The target is the PB1 domain of an NADPH oxidase activator from Dictyostelium discoideum. The site spans exposed strands and a neighbouring helix, a surface rich in lysine and arginine.

Target sequence: KITLKVFYKDRRLIQIPVPCNLSTFIQKIELKFEITISDKFSLSFQLDGEENEINSQVQLDKMICMEINEINVKDI

The starting design, a helical minibinder of 91 residues: SSELREAEDERIAAEILREAGADPEELRRRIREAVASIEDPAERRRRLRSVIRGAERILYPAPELGISDEELKVLVEELEEIEAEVEAEAQ

Structure prediction before any mutation:
């Protein structure tokens, strides 16, 4: 398991399994913030000053592989 | 106001974390004690969730607080378990 810092209007902490599939990751965030993730929300991490959207298993795997533990949730 | 209540609950969470250290059983006991006097079950659950969120906000910058990754993992797991219990009680 790894601990992630997730920011959406408030600072919260979640734990996810490793490996973690995208649906499990999204569900954890949905439960934590009591929201439904849809095209009205963006999930992202910062890598080398660049914002990387988490919209696929590939990007989630990249975040975990690079040991990035900070995630932003934004309303679009 | 809800902002004043959140600030109060965060202060309560800070004291609980300071007293409990990295001990998950002590964290659980102190969180449950903090809301034990509230008679209304719905209000008790709301206050407990608010204290948990306050604890998360304090733990959020963990490396700067001298809390190890393993200690953080243990505490966050315990907070998640308490929150899951609260949600189950509301069913």
């Amino acid at each position: 398991k790894i601990t992630l810092k997730v920011f959406y209007k408030d600072r919260r902490l979640i734990q996810i399994p490793v490996p973690c599939n995208l649906s499990t990751f999204i569900q954890k965030i949905e439960l934590k913030f009591e929201i439904t993730i849809s095209d009205k929300f963006s999930l992202s991490f910062q890598l080398d000053g660049e914002e990387n959207e988490i919209n696929s298993q590939v990007q989630l795997d990249k975040m975990i592989c690079m040991e990035i533990n900070e995630i932003n949730v934004k309303d679009i | 106001s809800s902002e004043l209540r959140e600030a109060e609950d965060e202060r309560i969470a800070a004291e609980i974390l300071r007293e409990a250290g990295a001990d998950p059983e002590e964290l659980r006991r102190r969180i449950r004690e903090a809301v034990a006097s509230i008679e209304d079950p719905a209000e008790r659950r709301r206050r407990l969730r608010s204290v948990i969120r306050g604890a998360e906000r304090i733990l959020y910058p963990a490396p700067e607080l001298g809390i190890s990754d393993e200690e953080l993992k243990v505490l966050v797991e315990e907070l998640e378990e308490i929150e899951a219990e609260v949600e189950a009680e509301a069913q």

The binder meets the site with its third and fourth helices. Each round mutates the working design, the best so far, and is judged against it. All structures and binding effects here come from computation, not measurement.

## Round 1: Glu80Ser

In helix 4, binder Glu80 forms a salt bridge with target Lys28 and a hydrogen bond to the backbone of Gln15. What verdict would you expect on Glu80Ser?

Result: Unfavourable; predicted binding falls sharply. No reliable bound arrangement emerges. Serine is short and uncharged, and probably cannot replace either link.

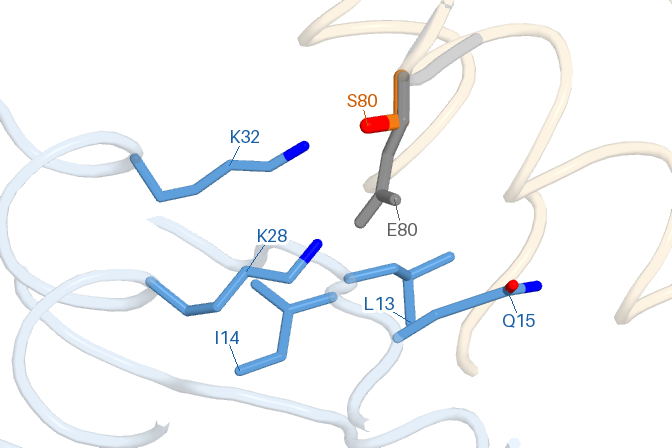
Glu80Ser laid onto the earlier pose near target Gln15 and Lys28, with the old side chain gray, the new one orange and target residues blue. Throughout, dashed lines are the polar contacts of just the one model drawn; the discussion ignores those that don't recur across predictions.

## Round 2: Arg57Tyr/Glu80Lys/Glu83Tyr

Binder Arg57, in helix 3, pairs with target Asp10. Glu80 pairs with target Lys28, and its helix 4 neighbour Glu83 with Arg12 and Lys32. Does Arg57Tyr/Glu80Lys/Glu83Tyr strengthen the binder's predicted hold?

Result: No, modelled binding gets much weaker, and the binder's placement is uncertain. Losing complementary charges is a plausible cause, though no single mutation can be blamed.

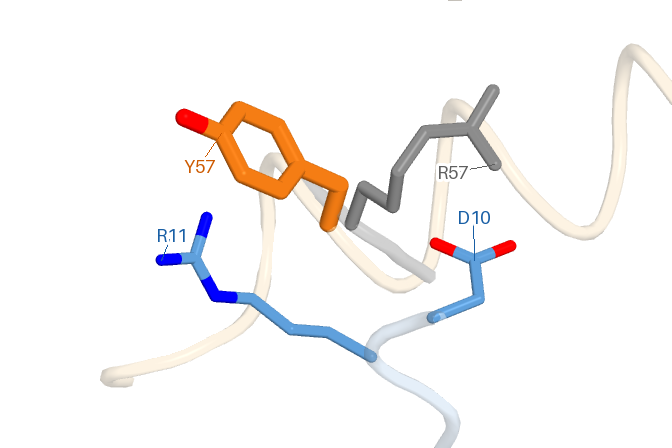
Arg57Tyr laid onto the earlier pose near target Asp10 and Arg11.

## Round 3: Tyr60Arg

Binder Tyr60, in helix 3, rests against target Lys5 and Arg11 and makes a backbone hydrogen bond to Lys5. Does Tyr60Arg strengthen or weaken the modelled complex?

Result: It weakens it greatly, leaving no dependable model of binding. A positive charge replaces an aromatic ring among positive neighbours, which likely repel it.

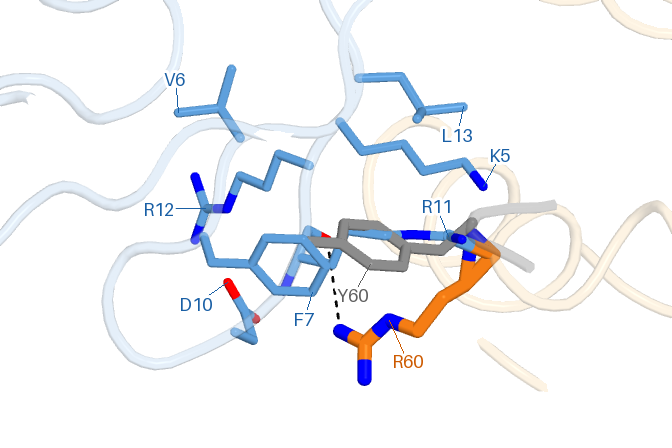
Tyr60Arg beside target Lys5, Arg11 and Arg12.

## Round 4: Glu80Asp

Glu80Asp keeps the charge but shortens the binder side chain that reaches target Gln15 and Lys28. Does it leave predicted binding unchanged?

Result: No, predicted binding goes down. Asp80 pairs with target Lys32 in place of its old partners, and binder Tyr60 loses its hydrogen bond to Lys5. Glutamate's reach seems to matter along with its charge.

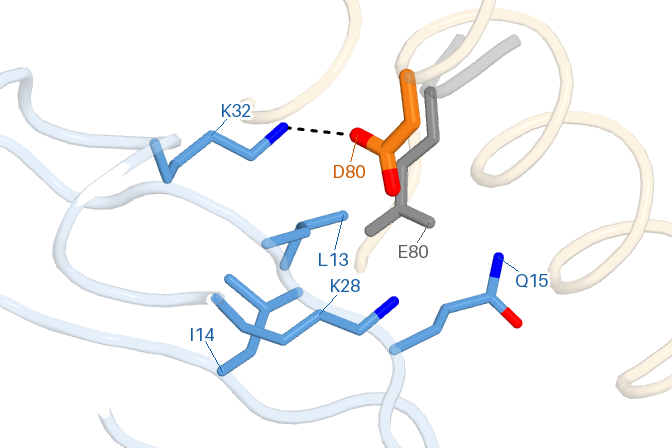
Glu80Asp near target Gln15, Lys28 and Lys32.

## Round 5: Ile52Ala/Glu56Asp/Leu59Phe

In helix 3, binder Ile52 and Leu59 only graze target Arg12 and Leu13, respectively. Glu56 lies against both, forms salt bridges with Arg12 and Lys32, and hydrogen-bonds to the Leu13 backbone. How would Ile52Ala/Glu56Asp/Leu59Phe change the interaction?

Result: It is predicted to weaken it severely, with no convincing placement for the binder. Shortening the well-connected Glu56 is a suspect, but this round cannot separate the mutations.

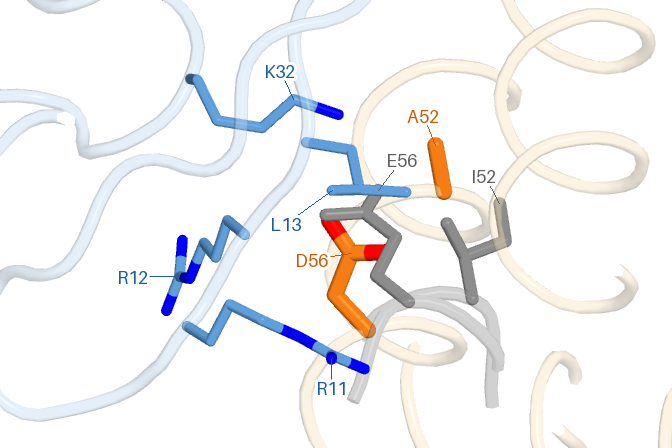
Glu56Asp and Ile52Ala near target Arg12, Leu13 and Lys32.

## Round 6: Tyr60Glu

Tyr60Glu puts an acid where the binder's ring meets target Lys5 and Arg11. Is predicted binding gained or reduced?

Result: Reduced. Glu60 forms salt bridges with both residues, but the ring's packing and the backbone hydrogen bond to Lys5 are gone. Matching the charge apparently cannot make up for a broad aromatic surface.

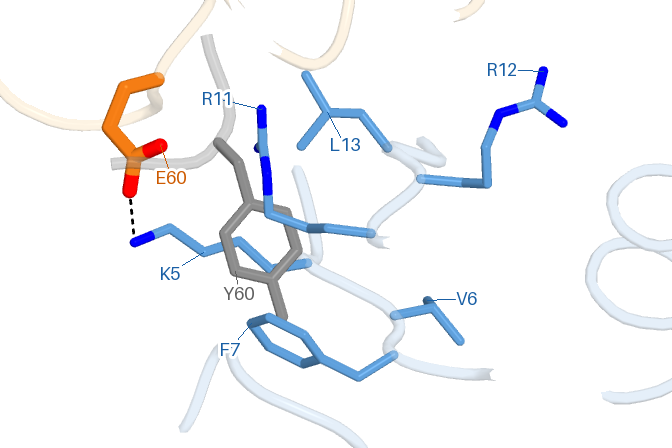
Tyr60Glu beside target Lys5 and Arg11.

## Round 7: Arg57Phe

Binder Arg57 lies against target Asp10, in a loop, and forms a salt bridge with it. What verdict would you expect on Arg57Phe?

Result: Unfavourable; computed binding goes down. Phe57 merely brushes target Arg11. The likely cost is the lost pairing with Asp10, which an uncharged ring cannot supply.

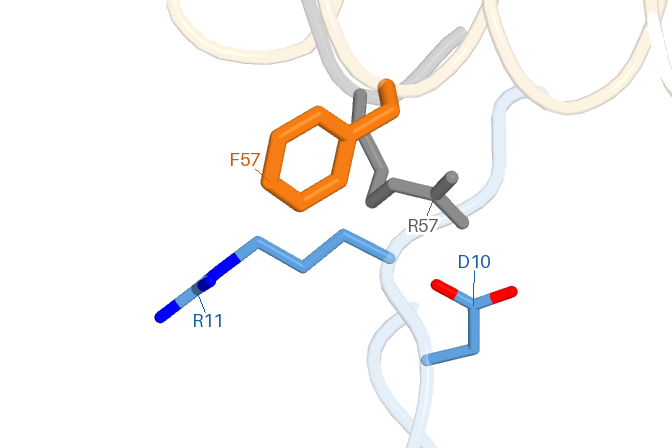
Arg57Phe near target Asp10 and Arg11.

## Round 8: Arg53Asp

Binder Arg53, in helix 3, presses against target Arg12, bringing like charges together. Does Arg53Asp strengthen the predicted hold?

Result: No, modelled binding gets far weaker, and no trustworthy complex emerges. Simple charge matching suggests the opposite, and the contacts do not explain the loss.

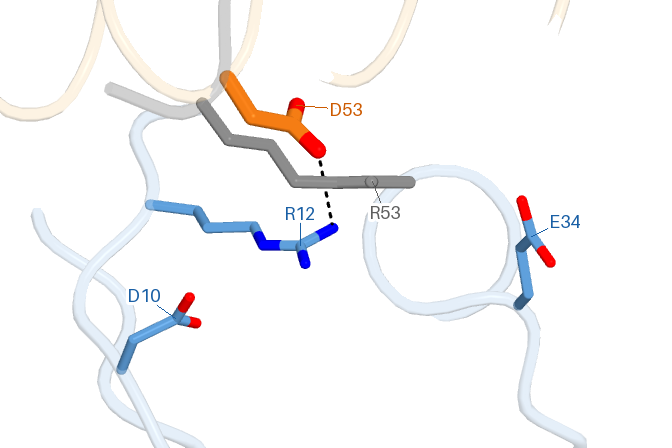
Arg53Asp near target Asp10, Arg12 and Glu34.

## Round 9: Tyr60Trp

Tyr60Trp enlarges the binder ring that sits against target Lys5 and Arg11. Does it strengthen or weaken the modelled complex?

Result: It strengthens it, and Trp60 enters the working design. It keeps tyrosine's contacts and adds target Val6, Phe7 and Arg12, while binder Glu80 settles against Ile14 and Gln15. The larger ring probably helps by covering more strand surface, which neither charged replacement could do as well.

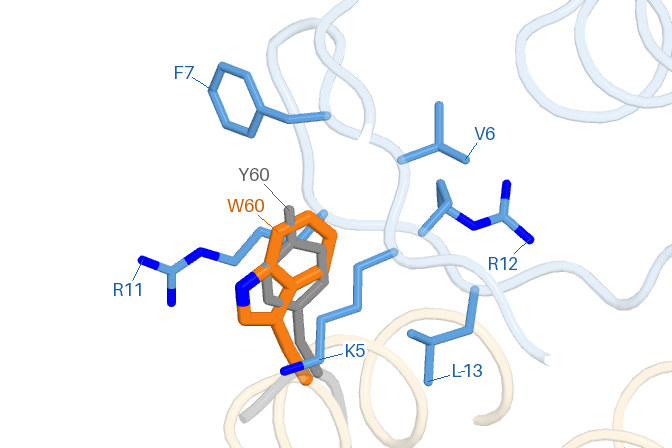
Tyr60Trp beside target Lys5, Val6, Phe7, Arg11 and Arg12.

## Round 10: Glu56Val

Binder Glu56 links target Arg12, Lys32 and the Leu13 backbone. Does Glu56Val leave predicted binding unchanged?

Result: No, predicted binding drops steeply, and the binder cannot be placed with confidence. Valine's short, nonpolar side chain offers neither salt bridges nor hydrogen bonds, the likely reason.

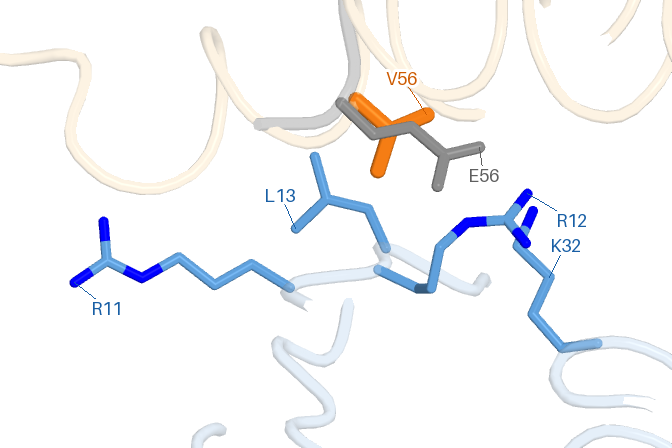
Glu56Val laid onto the earlier pose near target Arg12, Leu13 and Lys32.

## Round 11: Glu56Asp/Trp60Tyr/Glu83Ser

Binder Glu56 and Glu83 both pair with target Arg12 and Lys32, while Trp60 covers the strands around Lys5 and Arg11. How would Glu56Asp/Trp60Tyr/Glu83Ser change the interaction?

Result: It is predicted to weaken it greatly, and the bound arrangement is uncertain. Returning to tyrosine gives up the preceding gain at position 60, and altering both acids may add to the cost.

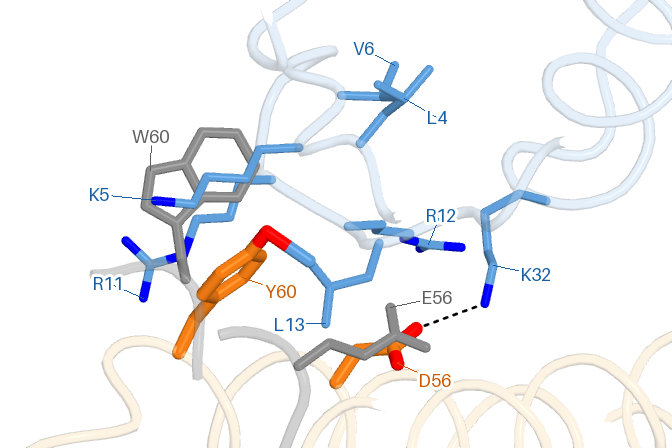
Trp60Tyr and Glu56Asp near target Lys5, Arg11, Arg12 and Lys32.

## Round 12: Glu87Arg

Binder Glu87, near the end of helix 4, has no lasting contact with the target. Is predicted binding gained or reduced with Glu87Arg?

Result: Gained, and Arg87 joins Trp60 in the working design. It lies against target Leu31, hydrogen-bonds to its backbone and forms a salt bridge with Glu34. Binder Arg49 also pairs with Glu34. The long, positive side chain seems to extend the interface to a patch that suits it.

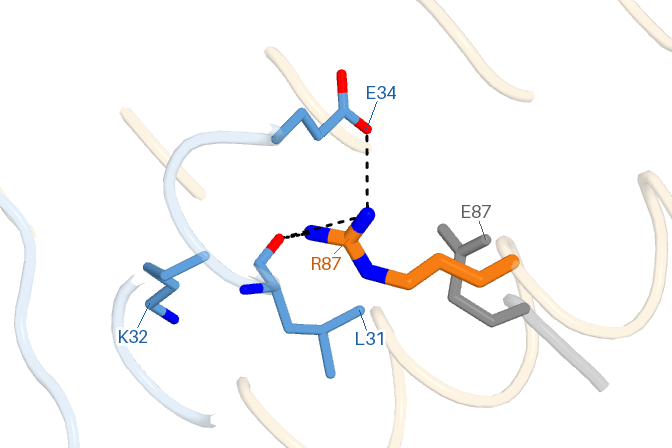
Glu87Arg near target Leu31, Lys32 and Glu34.

## Round 13: Arg53Trp

Binder Arg53 still rests against target Arg12. What verdict would you expect on Arg53Trp?

Result: Unfavourable; computed binding falls a long way. Trp53 touches Arg12 too, and binder Arg57 gains contact with Arg11. As with aspartate here, the contacts leave the loss unexplained.

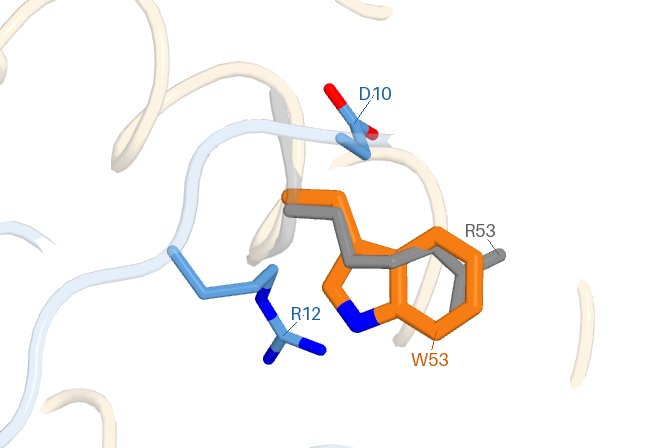
Arg53Trp near target Asp10 and Arg12.

## Round 14: Glu56Asp

Glu56Asp, now alone, shortens the binder acid that joins target Arg12, Leu13 and Lys32. Does it strengthen the predicted hold?

Result: No, modelled binding gets much weaker. Asp56 keeps those contacts and adds a backbone hydrogen bond to Arg11, but binder Trp60 loses its hydrogen bond to Lys5 and its packing with Val6 and Arg11. The shorter acid may reach its partners only by shifting helix 3 at the ring's expense.

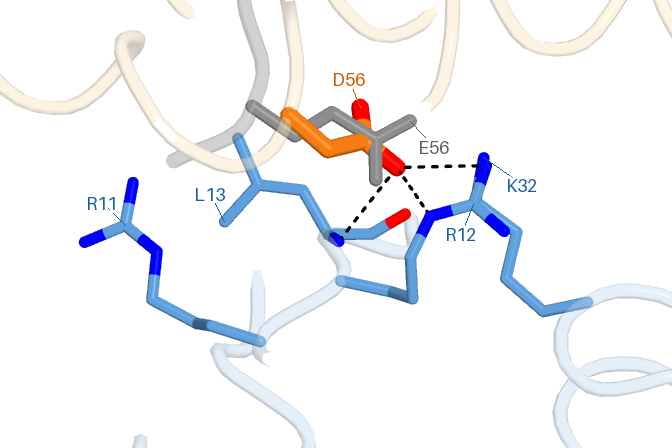
Glu56Asp near target Arg11, Arg12, Leu13 and Lys32.

## Round 15: Arg53Ala/Pro61Gln/Lys73Ala

Binder Arg53 touches target Arg12, and Pro61, also in helix 3, skims Lys5. Lys73, in helix 4, makes a backbone hydrogen bond to target Gln15. Does Arg53Ala/Pro61Gln/Lys73Ala strengthen or weaken the modelled complex?

Result: It strengthens it, and all three mutations enter the working design. Both alanines retain the old contacts, and Gln61 brushes target Arg11. Binder Trp60 gains a hydrogen bond to the Arg12 backbone and Arg57 sits closer against Asp10 and Arg11, though Arg87 loses its salt bridge with Glu34. Shedding positive charge may suit this basic site, but the credit belongs to the set.

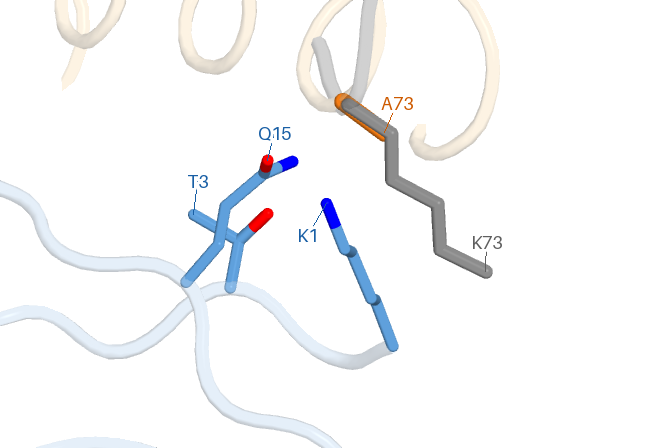
Lys73Ala near target Lys1, Thr3 and Gln15.

## Round 16: Arg57Tyr

Binder Arg57 now rests against target Asp10 and Arg11, keeping its salt bridge with Asp10. Does Arg57Tyr leave predicted binding unchanged?

Result: No, predicted binding goes down sharply. Tyr57 touches only Arg11, and binder Trp60 loses its hydrogen bond to Arg12 and its contact with Leu13. As with phenylalanine, a ring seems a poor substitute for the charge pair.

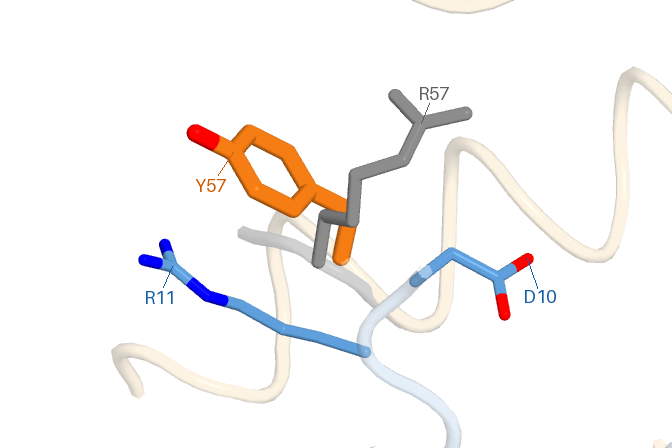
Arg57Tyr near target Asp10 and Arg11.

## What the target wants

The best design comes from round 15 and carries Arg53Ala/Tyr60Trp/Pro61Gln/Lys73Ala/Glu87Arg. It is predicted to bind far better than the start, with a confidently modelled interface.

Final sequence: SSELREAEDERIAAEILREAGADPEELRRRIREAVASIEDPAERRRRLRSVIAGAERILWQAPELGISDEELAVLVEELEEIEAEVRAEAQ

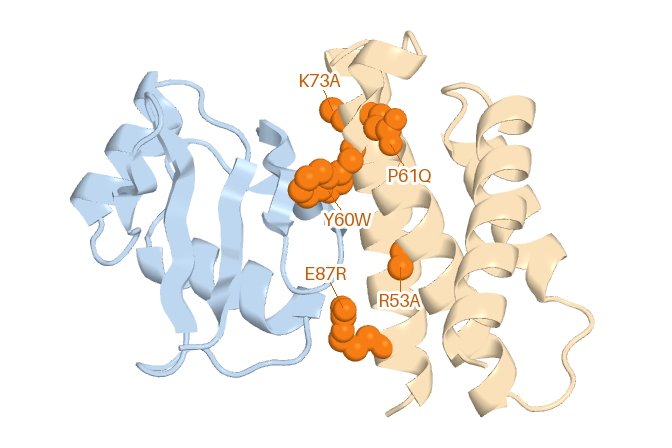
The whole final complex, with the target pale blue, the binder pale orange and side chains that differ from the start as orange spheres.

The predictions favour long acids facing the target's basic residues: binder Glu56 for Arg12, Lys32 and the Leu13 backbone, and Glu80 for Lys28 and the Gln15 backbone. Binder Glu83 also pairs with Arg12 and Lys32, though it is never changed alone.

They favour a large aromatic at binder position 60, tryptophan over tyrosine, and arginines at 57, opposite target Asp10, and at 87, against Leu31. Binder Leu72 and Val76, both untested, supply nonpolar contact around target Thr3. Alanines at 53 and 73 and glutamine at 61 are supported only together.

The predictions argue against shortening or neutralising the acids at 56 and 80, a charge of either sign at 60, phenylalanine or tyrosine at 57, and aspartate or tryptophan at 53. On this surface, reach and shape appear to matter alongside charge.